Designing an antibody Fv against a DUF2624 protein

The target was a DUF2624 domain-containing protein from Bacillaceae: MNLYQQLVKQKLKTITPEELVAYSQDYGLPITVSQAKKILHLARTNDINVFDPQERKKWVRELAKITSPEIAKKANELFLKFVQKK

The starting Fv, numbered sequentially along each chain, was: VH: QVQLQQSGPRLVRPSQTLSLTCAISGDSITNRGVAWSWIRQSPSRGLEWLGRTFYRSRWFDDYAVSVKSRITVNPDTSRNQFTLQLNSVTPEDTALYYCARERLGELSGSWYIDYWGQGTLVTVSS VL: QSALTQPASVSGSPGQSITISCTGTSSDIGINGYISWYQQHPDKAPKVLLYEVSKRPSGVSSRFSGSKSGNTASLTISGLQAEDQADYHCSSHPFILPPVFGGGTKLTVL

Modelled complex:
């Protein structure tokens, strides 16, 4: 696991629902505090590895149920740009 | 144009608290498009980001793991400034300290530092 | 250790072009797409030259350009001038993560 994957995992453990809302608004992904609480609860109880493509597909489906298909699609596209290699 | 003006003591004794102030002109500390950070520089470690504070719906903080137990970054909206407090300093905290403004780039997911303060060399010694 | 590797020094003659590299490890996530570059003259604060690999803020000379290939971002300075003698730092600052800095490169103009 490289340095950035470790940093992402640590951030996921410590981020609050209010922080997730604030960051999501910066990236054009408006979510509510209630939705953020559900997202973080699922992420923390399932120990999902978002860097594994198969686990990420499952996570995107759950995210769509909590928020919307549109928000889940945009979030997945942003994550892929973030991790994409050339 | 944005300017970041630093002030604070240049000599601090071990075990005491290092305190620095950054005054902002040309922008508001509550600007929702940015974050306000502290970065230090030493010959042995180069540039090292310490932490930030930022306003969205309220004030949020984010700190480097290496200093998280000792650091506080405090905004002061009435004076349009923010402070660094670093507790329990040792000689390893001797460095040139900068305040800075971070902003989100045009392609979502990237940030950069567009303005830096003039720097304050802080020496920690007995 | 730094996740970004820069050469310790680079040199060039006035009028020439030089390139400074900034390389992430082969397994690091997308670091090259989020590179910014800072110029720092002796005893001065850093100043941003480029962000998002290749974008120049207003007031930065077009002699400074950036690119990436694989896990390596590059800063190119064309038409090298004496005032370009400085330290150059790369940084990756993706998303909500703490920024990471390279070790810096000292550019000497001969």
């Amino acid at each position: 696991m490289n340095l950035y994957q470790q940093l992402v995992k640590q951030k996921l453990k410590t981020i609050t629902p209010e922080e997730l809302v604030a960051y999501s608004q910066d990236y054009g992904l408006p979510i509510t505090v209630s939705q953020a609480k559900k997202i973080l609860h699922l992420a923390r109880t399932n120990d999902i590895n978002v860097f594994d493509p198969q686990e990420r597909k499952k996570w995107v489906r759950e995210l769509a149920k909590i928020t919307s298909p549109e928000i889940a699609k945009k979030a997945n596209e942003l994550f892929l740009k973030f991790v994409q290699k050339k | 144009q944005v300017q970041l003006q630093q002030s604070g003591p240049r000599l601090v004794r071990p075990s005491q608290t290092l305190s620095l102030t950054c005054a902002i002109s040309g922008d508001s500390i509550t600007n929702r498009g940015v974050a306000w950070s502290w970065i230090r520089q030493s010959p042995s470690r180069g540039l090292e980001w310490l932490g930030r504070t930022f306003y969205r719906s309220r004030w949020f903080d984010d700190y480097a793991v290496s200093v998280k137990s000792r650091i506080t970054v405090n905004p002061d909206t009435s004076r349009n400034q923010f402070t660094l407090q670093l507790n329990s300093v040792t000689p390893e905290d001797t460095a040139l300290y900068y305040c800075a403004r971070e902003r989100l780039g045009e392609l979502s997911g990237s940030w950069y530092i567009d303005y830096w303060g003039q720097g304050t060399l802080v020496t920690v010694s007995s | 250790q730094s996740a970004l590797t820069q050469p310790a020094s680079v040199s060039g003659s006035p009028g020439q072009s030089i390139t400074i590299s900034c390389t992430g490890t082969s397994s690091d996530i997308g670091i090259n797409g989020y590179i910014s570059w800072y110029q720092q003259h002796p005893d001065k604060a850093p100043k941003v030259l480029l962000y998002e690999v290749s974008k120049r803020p207003s007031g930065v000379s077009s002699r400074f350009s950036g690119s990436k290939s694989g896990n390596t971002a590059s800063l190119t300075i064309s038409g090298l001038q004496a005032e370009d003698q400085a330290d150059y730092h790369c940084s990756s600052h993706p998303f909500i993560l703490p920024p990471v800095f390279g070790g810096g490169t000292k550019l000497t103009v001969l």

All structures and binding outcomes here were predicted by computation, and none was measured.

Against the target, heavy Ser108→Ala made for a worse predicted binder. This CDR-H3 serine had only grazed target Tyr27 and Leu78. Its hydroxyl may have mattered, but the mutant could not be placed reliably, so the cause stayed unclear.

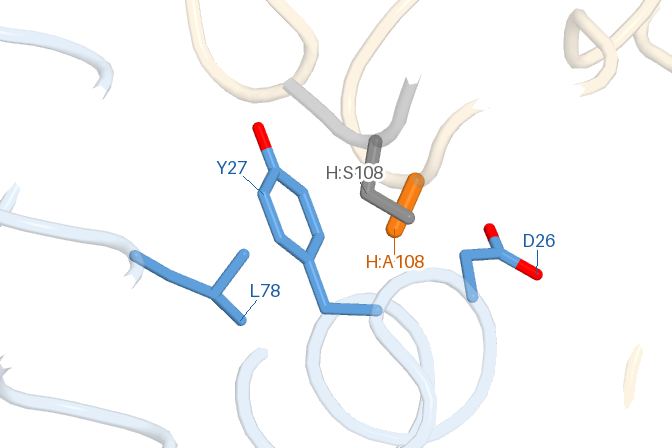
Heavy Ser108→Ala near target Asp26, Tyr27 and Leu78, with the old side chain gray, the new orange and the target residues blue. Only one of the repeated predictions is pictured each time, with dashes for its possible hydrogen bonds; the description keeps to bonds found in a majority of the models.

What light Phe95→Leu did, basically, was leave predicted binding about as it was. In CDR-L3, leucine kept the backbone hydrogen bond to target Tyr27 and the contact with Phe82, while trading packing on Tyr27 for Leu78. Heavy Arg52 and Asp62 gained hydrogen bonds to target Tyr23, but the starting design remained the current lead.

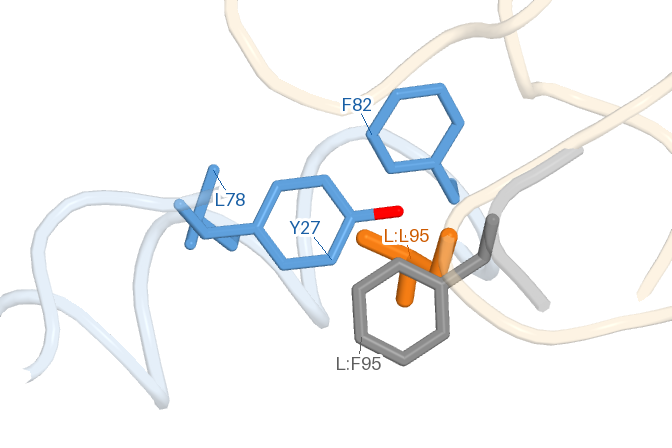
Light Phe95→Leu with target Tyr27, Leu78 and Phe82.

Light His93→Arg rendered the Fv a more potent binder in the prediction and was kept. The CDR-L3 histidine had made no consistent contact, and arginine merely brushed target Asp26 and Tyr27. The pose shifted: heavy Leu104 moved from target Tyr27 to Asp26, and light Phe95 reached target Val83, while heavy Phe54 and Trp111 lost contacts. Attraction to the aspartate may have helped, though these exchanges offered no clear explanation.

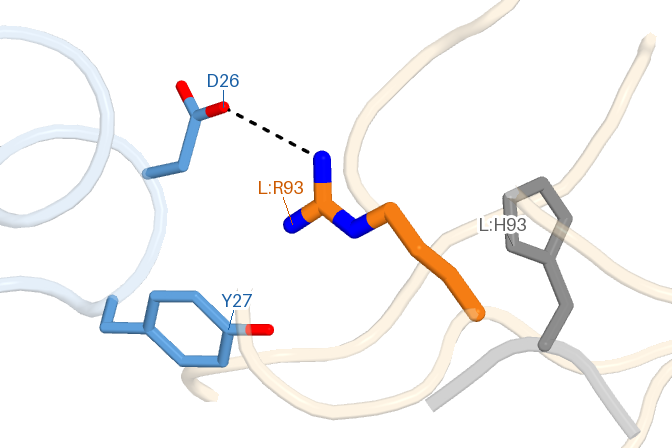
Light His93→Arg with target Asp26 and Tyr27.

Heavy Arg58→Lys made for an essentially unchanged predicted binder and was set aside. Both side chains lay against target Glu18 from CDR-H2, and both offered that acidic residue a positive charge.

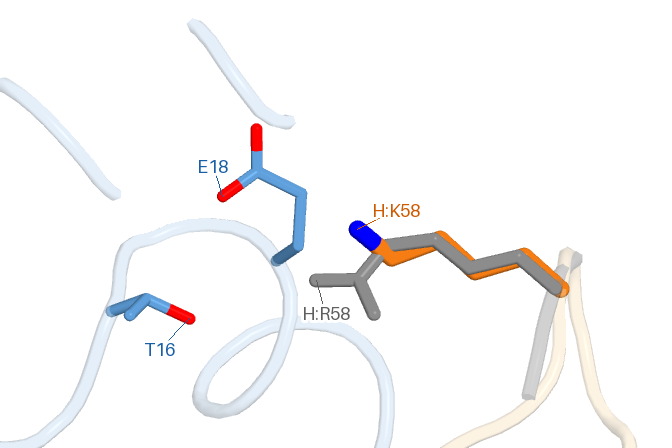
Heavy Arg58→Lys with target Thr16 and Glu18.

What light Pro94→Phe did was boost predicted binding. The CDR-L3 proline had rested on target Tyr4 alone, whereas phenylalanine also reached Val8, Phe51, Phe79 and Phe82, probably filling a hydrophobic pocket. The pose shifted again, bringing heavy Arg52 and Phe54 onto target Tyr23, which lost its hydrogen bond to heavy Asp62. This mutant became the current lead.

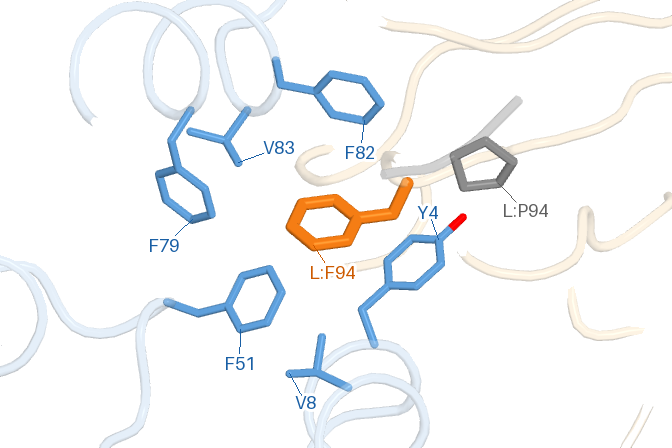
Light Pro94→Phe with target Tyr4, Val8, Phe51, Phe79 and Phe82.

On this background, light Phe95→Leu rendered the Fv neither more nor less potent in modelled binding. Leucine retained target Tyr27, Leu78 and Phe82 but missed Phe79, apparently covering enough of that greasy surface. Phenylalanine stayed.

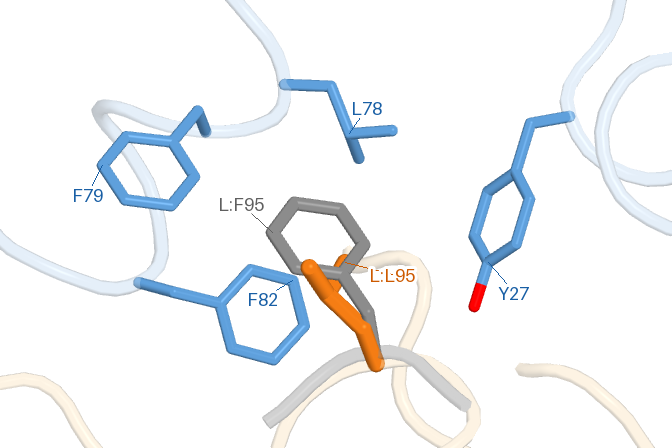
Light Phe95→Leu with target Tyr27, Leu78, Phe79 and Phe82.

Heavy Ala35→Phe + heavy Leu107→Ser + light Gly30→Glu made for a better predicted binder, and all three were carried forward. Two previously idle positions engaged: heavy Phe35 in CDR-H1 met target Tyr23, and light Glu30 in CDR-L1 lay against target Lys85. Heavy position 107 traded a glancing contact with target Leu78 for one with Lys81. Aromatic packing and complementary charge were plausible contributors, but no swap was tested alone.

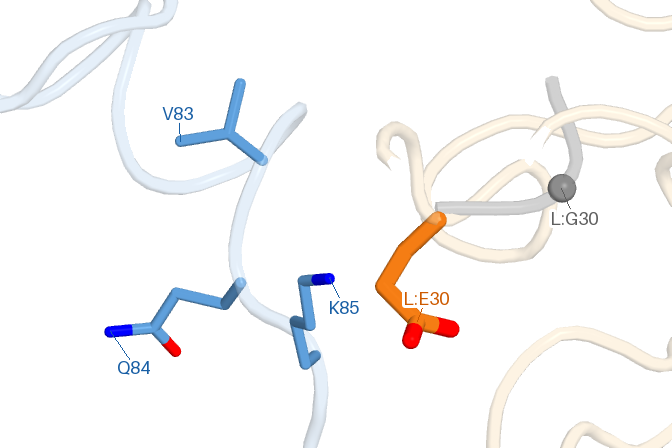
Light Gly30→Glu with target Val83, Gln84 and Lys85.

What heavy Arg32→Lys + light Ile31→Tyr + light Arg93→Tyr did was reduce predicted binding. Heavy position 32 still skimmed target Asp26, and light Tyr31 made new contacts with target Val83, Gln84 and Lys85. However, light position 93 lost its faint touch on target Phe82, and heavy Leu104 left target Tyr27. The blame could not be assigned to any one swap, and the mutant was dropped.

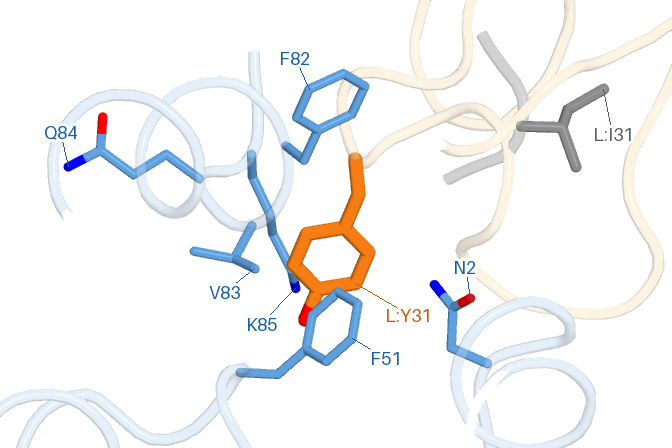
Light Ile31→Tyr near target Val83, Gln84 and Lys85, with the old binder laid onto the new pose.

Heavy Ser108→Trp rendered the Fv far less potent in computed binding. Where serine had grazed the surface, tryptophan pressed against target Tyr27, Leu78 and Phe82. Meanwhile, heavy Gly109 lost its backbone hydrogen bond to target Tyr27, and light Phe94 lost target Phe79. The bulky ring probably disturbed more valuable neighbours. Since alanine had also fared worse, the position seemed to prefer something both small and polar, and serine stayed.

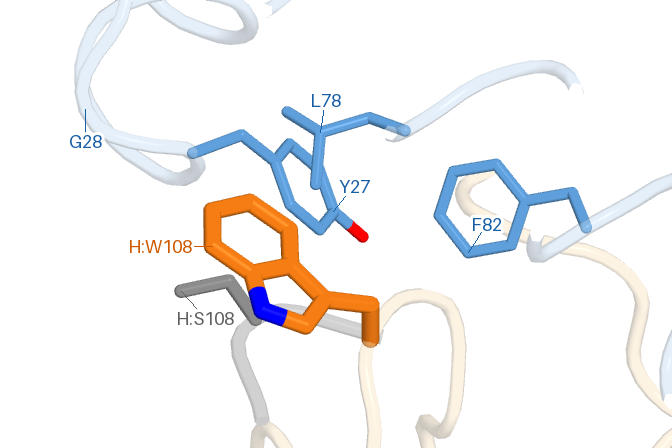
Heavy Ser108→Trp with target Tyr27, Gly28, Leu78 and Phe82.

Heavy Trp111→Tyr made for a much unchanged binder in the prediction and was not adopted. The CDR-H3 tryptophan had leaned on target Asp26 and hydrogen-bonded to Tyr27. Tyrosine reversed those roles, suggesting that either polar aromatic could serve.

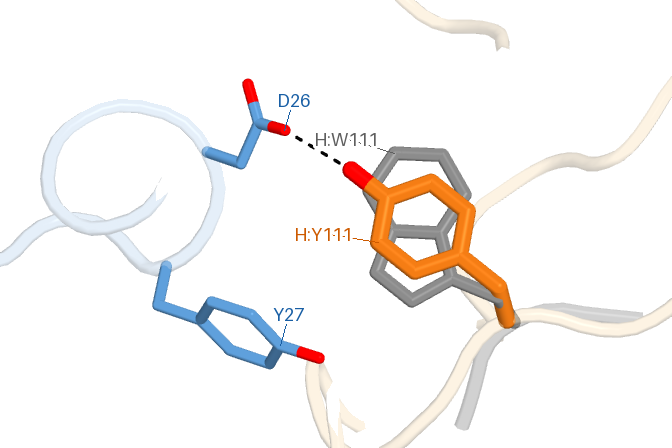
Heavy Trp111→Tyr with target Asp26 and Tyr27.

What light Phe95→Leu did on the current lead was leave expected binding about where it stood. Leucine matched the ring's contacts with target Tyr27, Leu78, Phe79 and Phe82, although light Ile96 slipped off target Lys11. Aromaticity appeared dispensable here, but phenylalanine was retained.

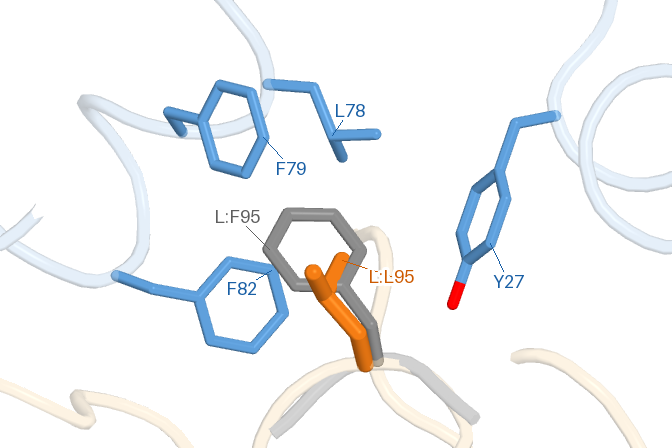
Light Phe95→Leu beside target Tyr27, Leu78, Phe79 and Phe82.

Heavy Arg56→Asn rendered the Fv a far weaker predicted binder and was rejected. The CDR-H2 arginine had lain over target Ala22 and formed a salt bridge with Asp26. A short, neutral asparagine could not supply that charge pair, which was the likely cause, although the mutant gave no dependable pose to inspect.

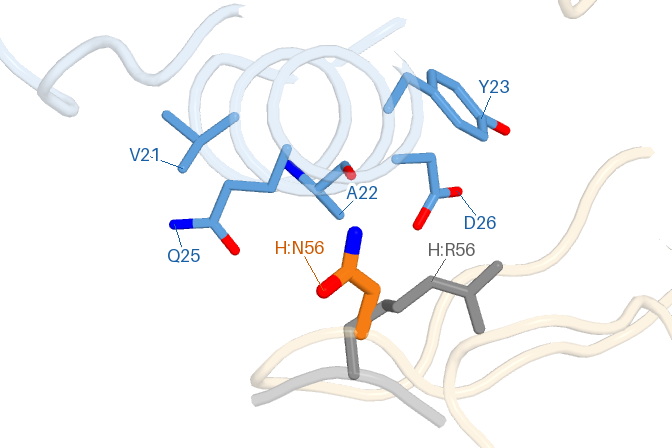
Heavy Arg56→Asn near target Ala22 and Asp26, with the mutant laid onto the earlier pose.

Heavy Leu104→Asp + heavy Trp111→Asp + light Tyr34→Phe made for a far worse predicted binder and was discarded. The two heavy residues had covered target Asp26 and Tyr27, while light Tyr34 had rested on target Lys81 and Phe82. No trustworthy pose emerged. Lost packing and two new carboxylates near target Asp26 were reasonable suspects, but the swaps could not be separated.

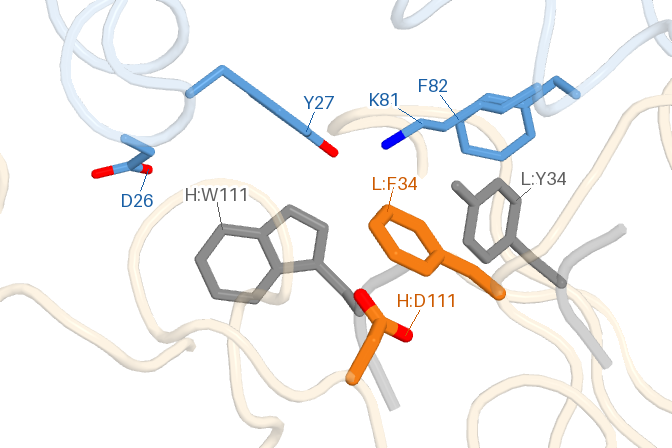
Light Tyr34→Phe + heavy Trp111→Asp laid onto the earlier pose, with target Asp26, Tyr27, Lys81 and Phe82.

What heavy Asp61→Phe + heavy Leu104→Asp + light Ile96→Val did was lower predicted binding, so the current lead stood. Heavy position 61 stayed at the fringe of target Glu19, and heavy Asp104 gave up leucine's contact with target Tyr27. Light Val96 kept target Tyr23 but exchanged Lys11 for Tyr27. Thinner hydrophobic packing may have contributed, though no single swap was isolated.

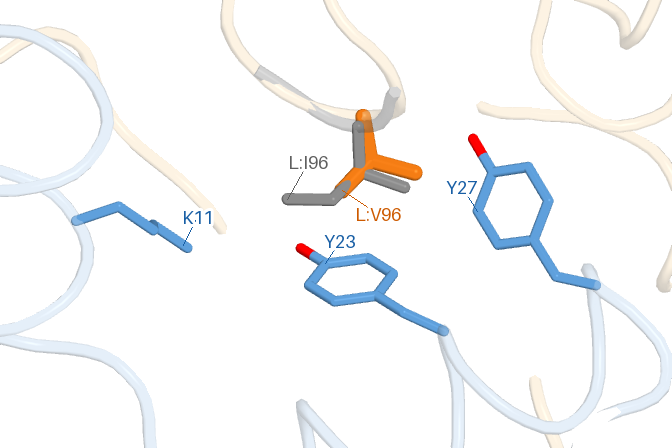
Light Ile96→Val with target Lys11, Tyr23 and Tyr27.

Heavy Phe60→Asp + heavy Ser110→Trp + light Phe94→Ile rendered the Fv far less potent in modelled binding. Heavy Phe60 had spanned target Glu18, Glu19 and Ala22, whereas aspartate kept only Glu19 and set like charges together. Light Ile94 touched just Tyr4 of the target's pocket. Heavy Trp110 settled on target Phe82, which serine had only brushed, but light Tyr34 lost that contact. Repulsion and an underfilled pocket probably outweighed the new packing.

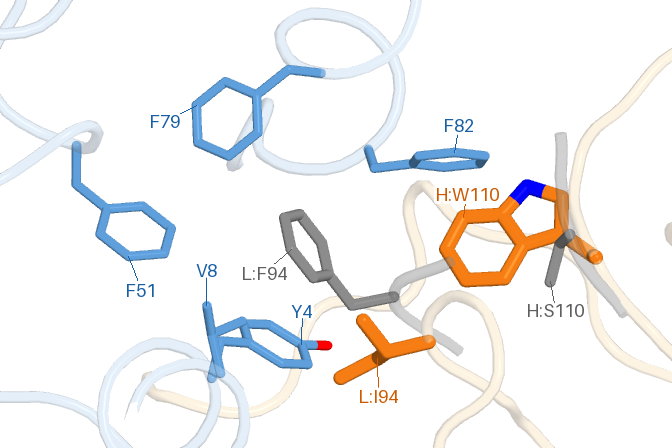
Light Phe94→Ile + heavy Ser110→Trp with target Tyr4, Val8, Phe51, Phe79 and Phe82.

The best design carried heavy Ala35→Phe + heavy Leu107→Ser + light Gly30→Glu + light His93→Arg + light Pro94→Phe. It was predicted to bind far better than the start, with a confidently modelled interface.

Its sequence was: VH: QVQLQQSGPRLVRPSQTLSLTCAISGDSITNRGVFWSWIRQSPSRGLEWLGRTFYRSRWFDDYAVSVKSRITVNPDTSRNQFTLQLNSVTPEDTALYYCARERLGESSGSWYIDYWGQGTLVTVSS VL: QSALTQPASVSGSPGQSITISCTGTSSDIEINGYISWYQQHPDKAPKVLLYEVSKRPSGVSSRFSGSKSGNTASLTISGLQAEDQADYHCSSRFFILPPVFGGGTKLTVL

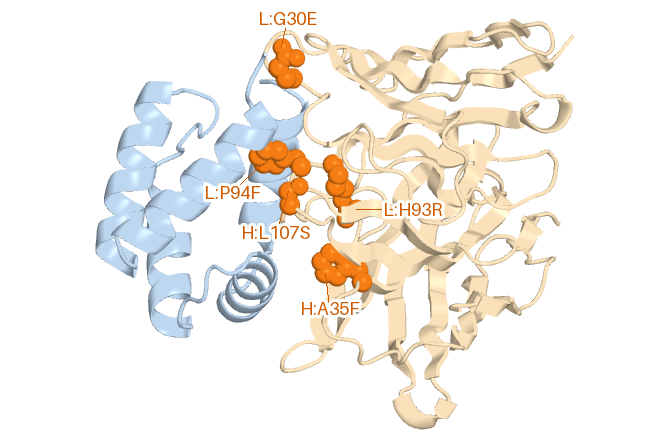
The final complex, with the target pale blue, the binder pale orange and side chains that differ from the start as orange spheres.

Overall, the predictions favored a large aromatic at light 94, reaching target Tyr4, Val8, Phe51, Phe79 and Phe82, with either phenylalanine or leucine at light 95. Around target Asp26 and Tyr27, they favored the salt-bridging heavy Arg56, arginine at light 93 and a hydrogen-bonding aromatic at heavy 111. Support for heavy Phe35 on target Tyr23, heavy Phe60 over target Glu19, heavy Leu104 on target Tyr27 and light Glu30 beside target Lys85 came only from combined swaps. The predictions disfavored mutants that brought new acids toward target Glu19 or Asp26, and those replacing heavy Ser108 with alanine or tryptophan, even when the larger side chain added contacts of its own.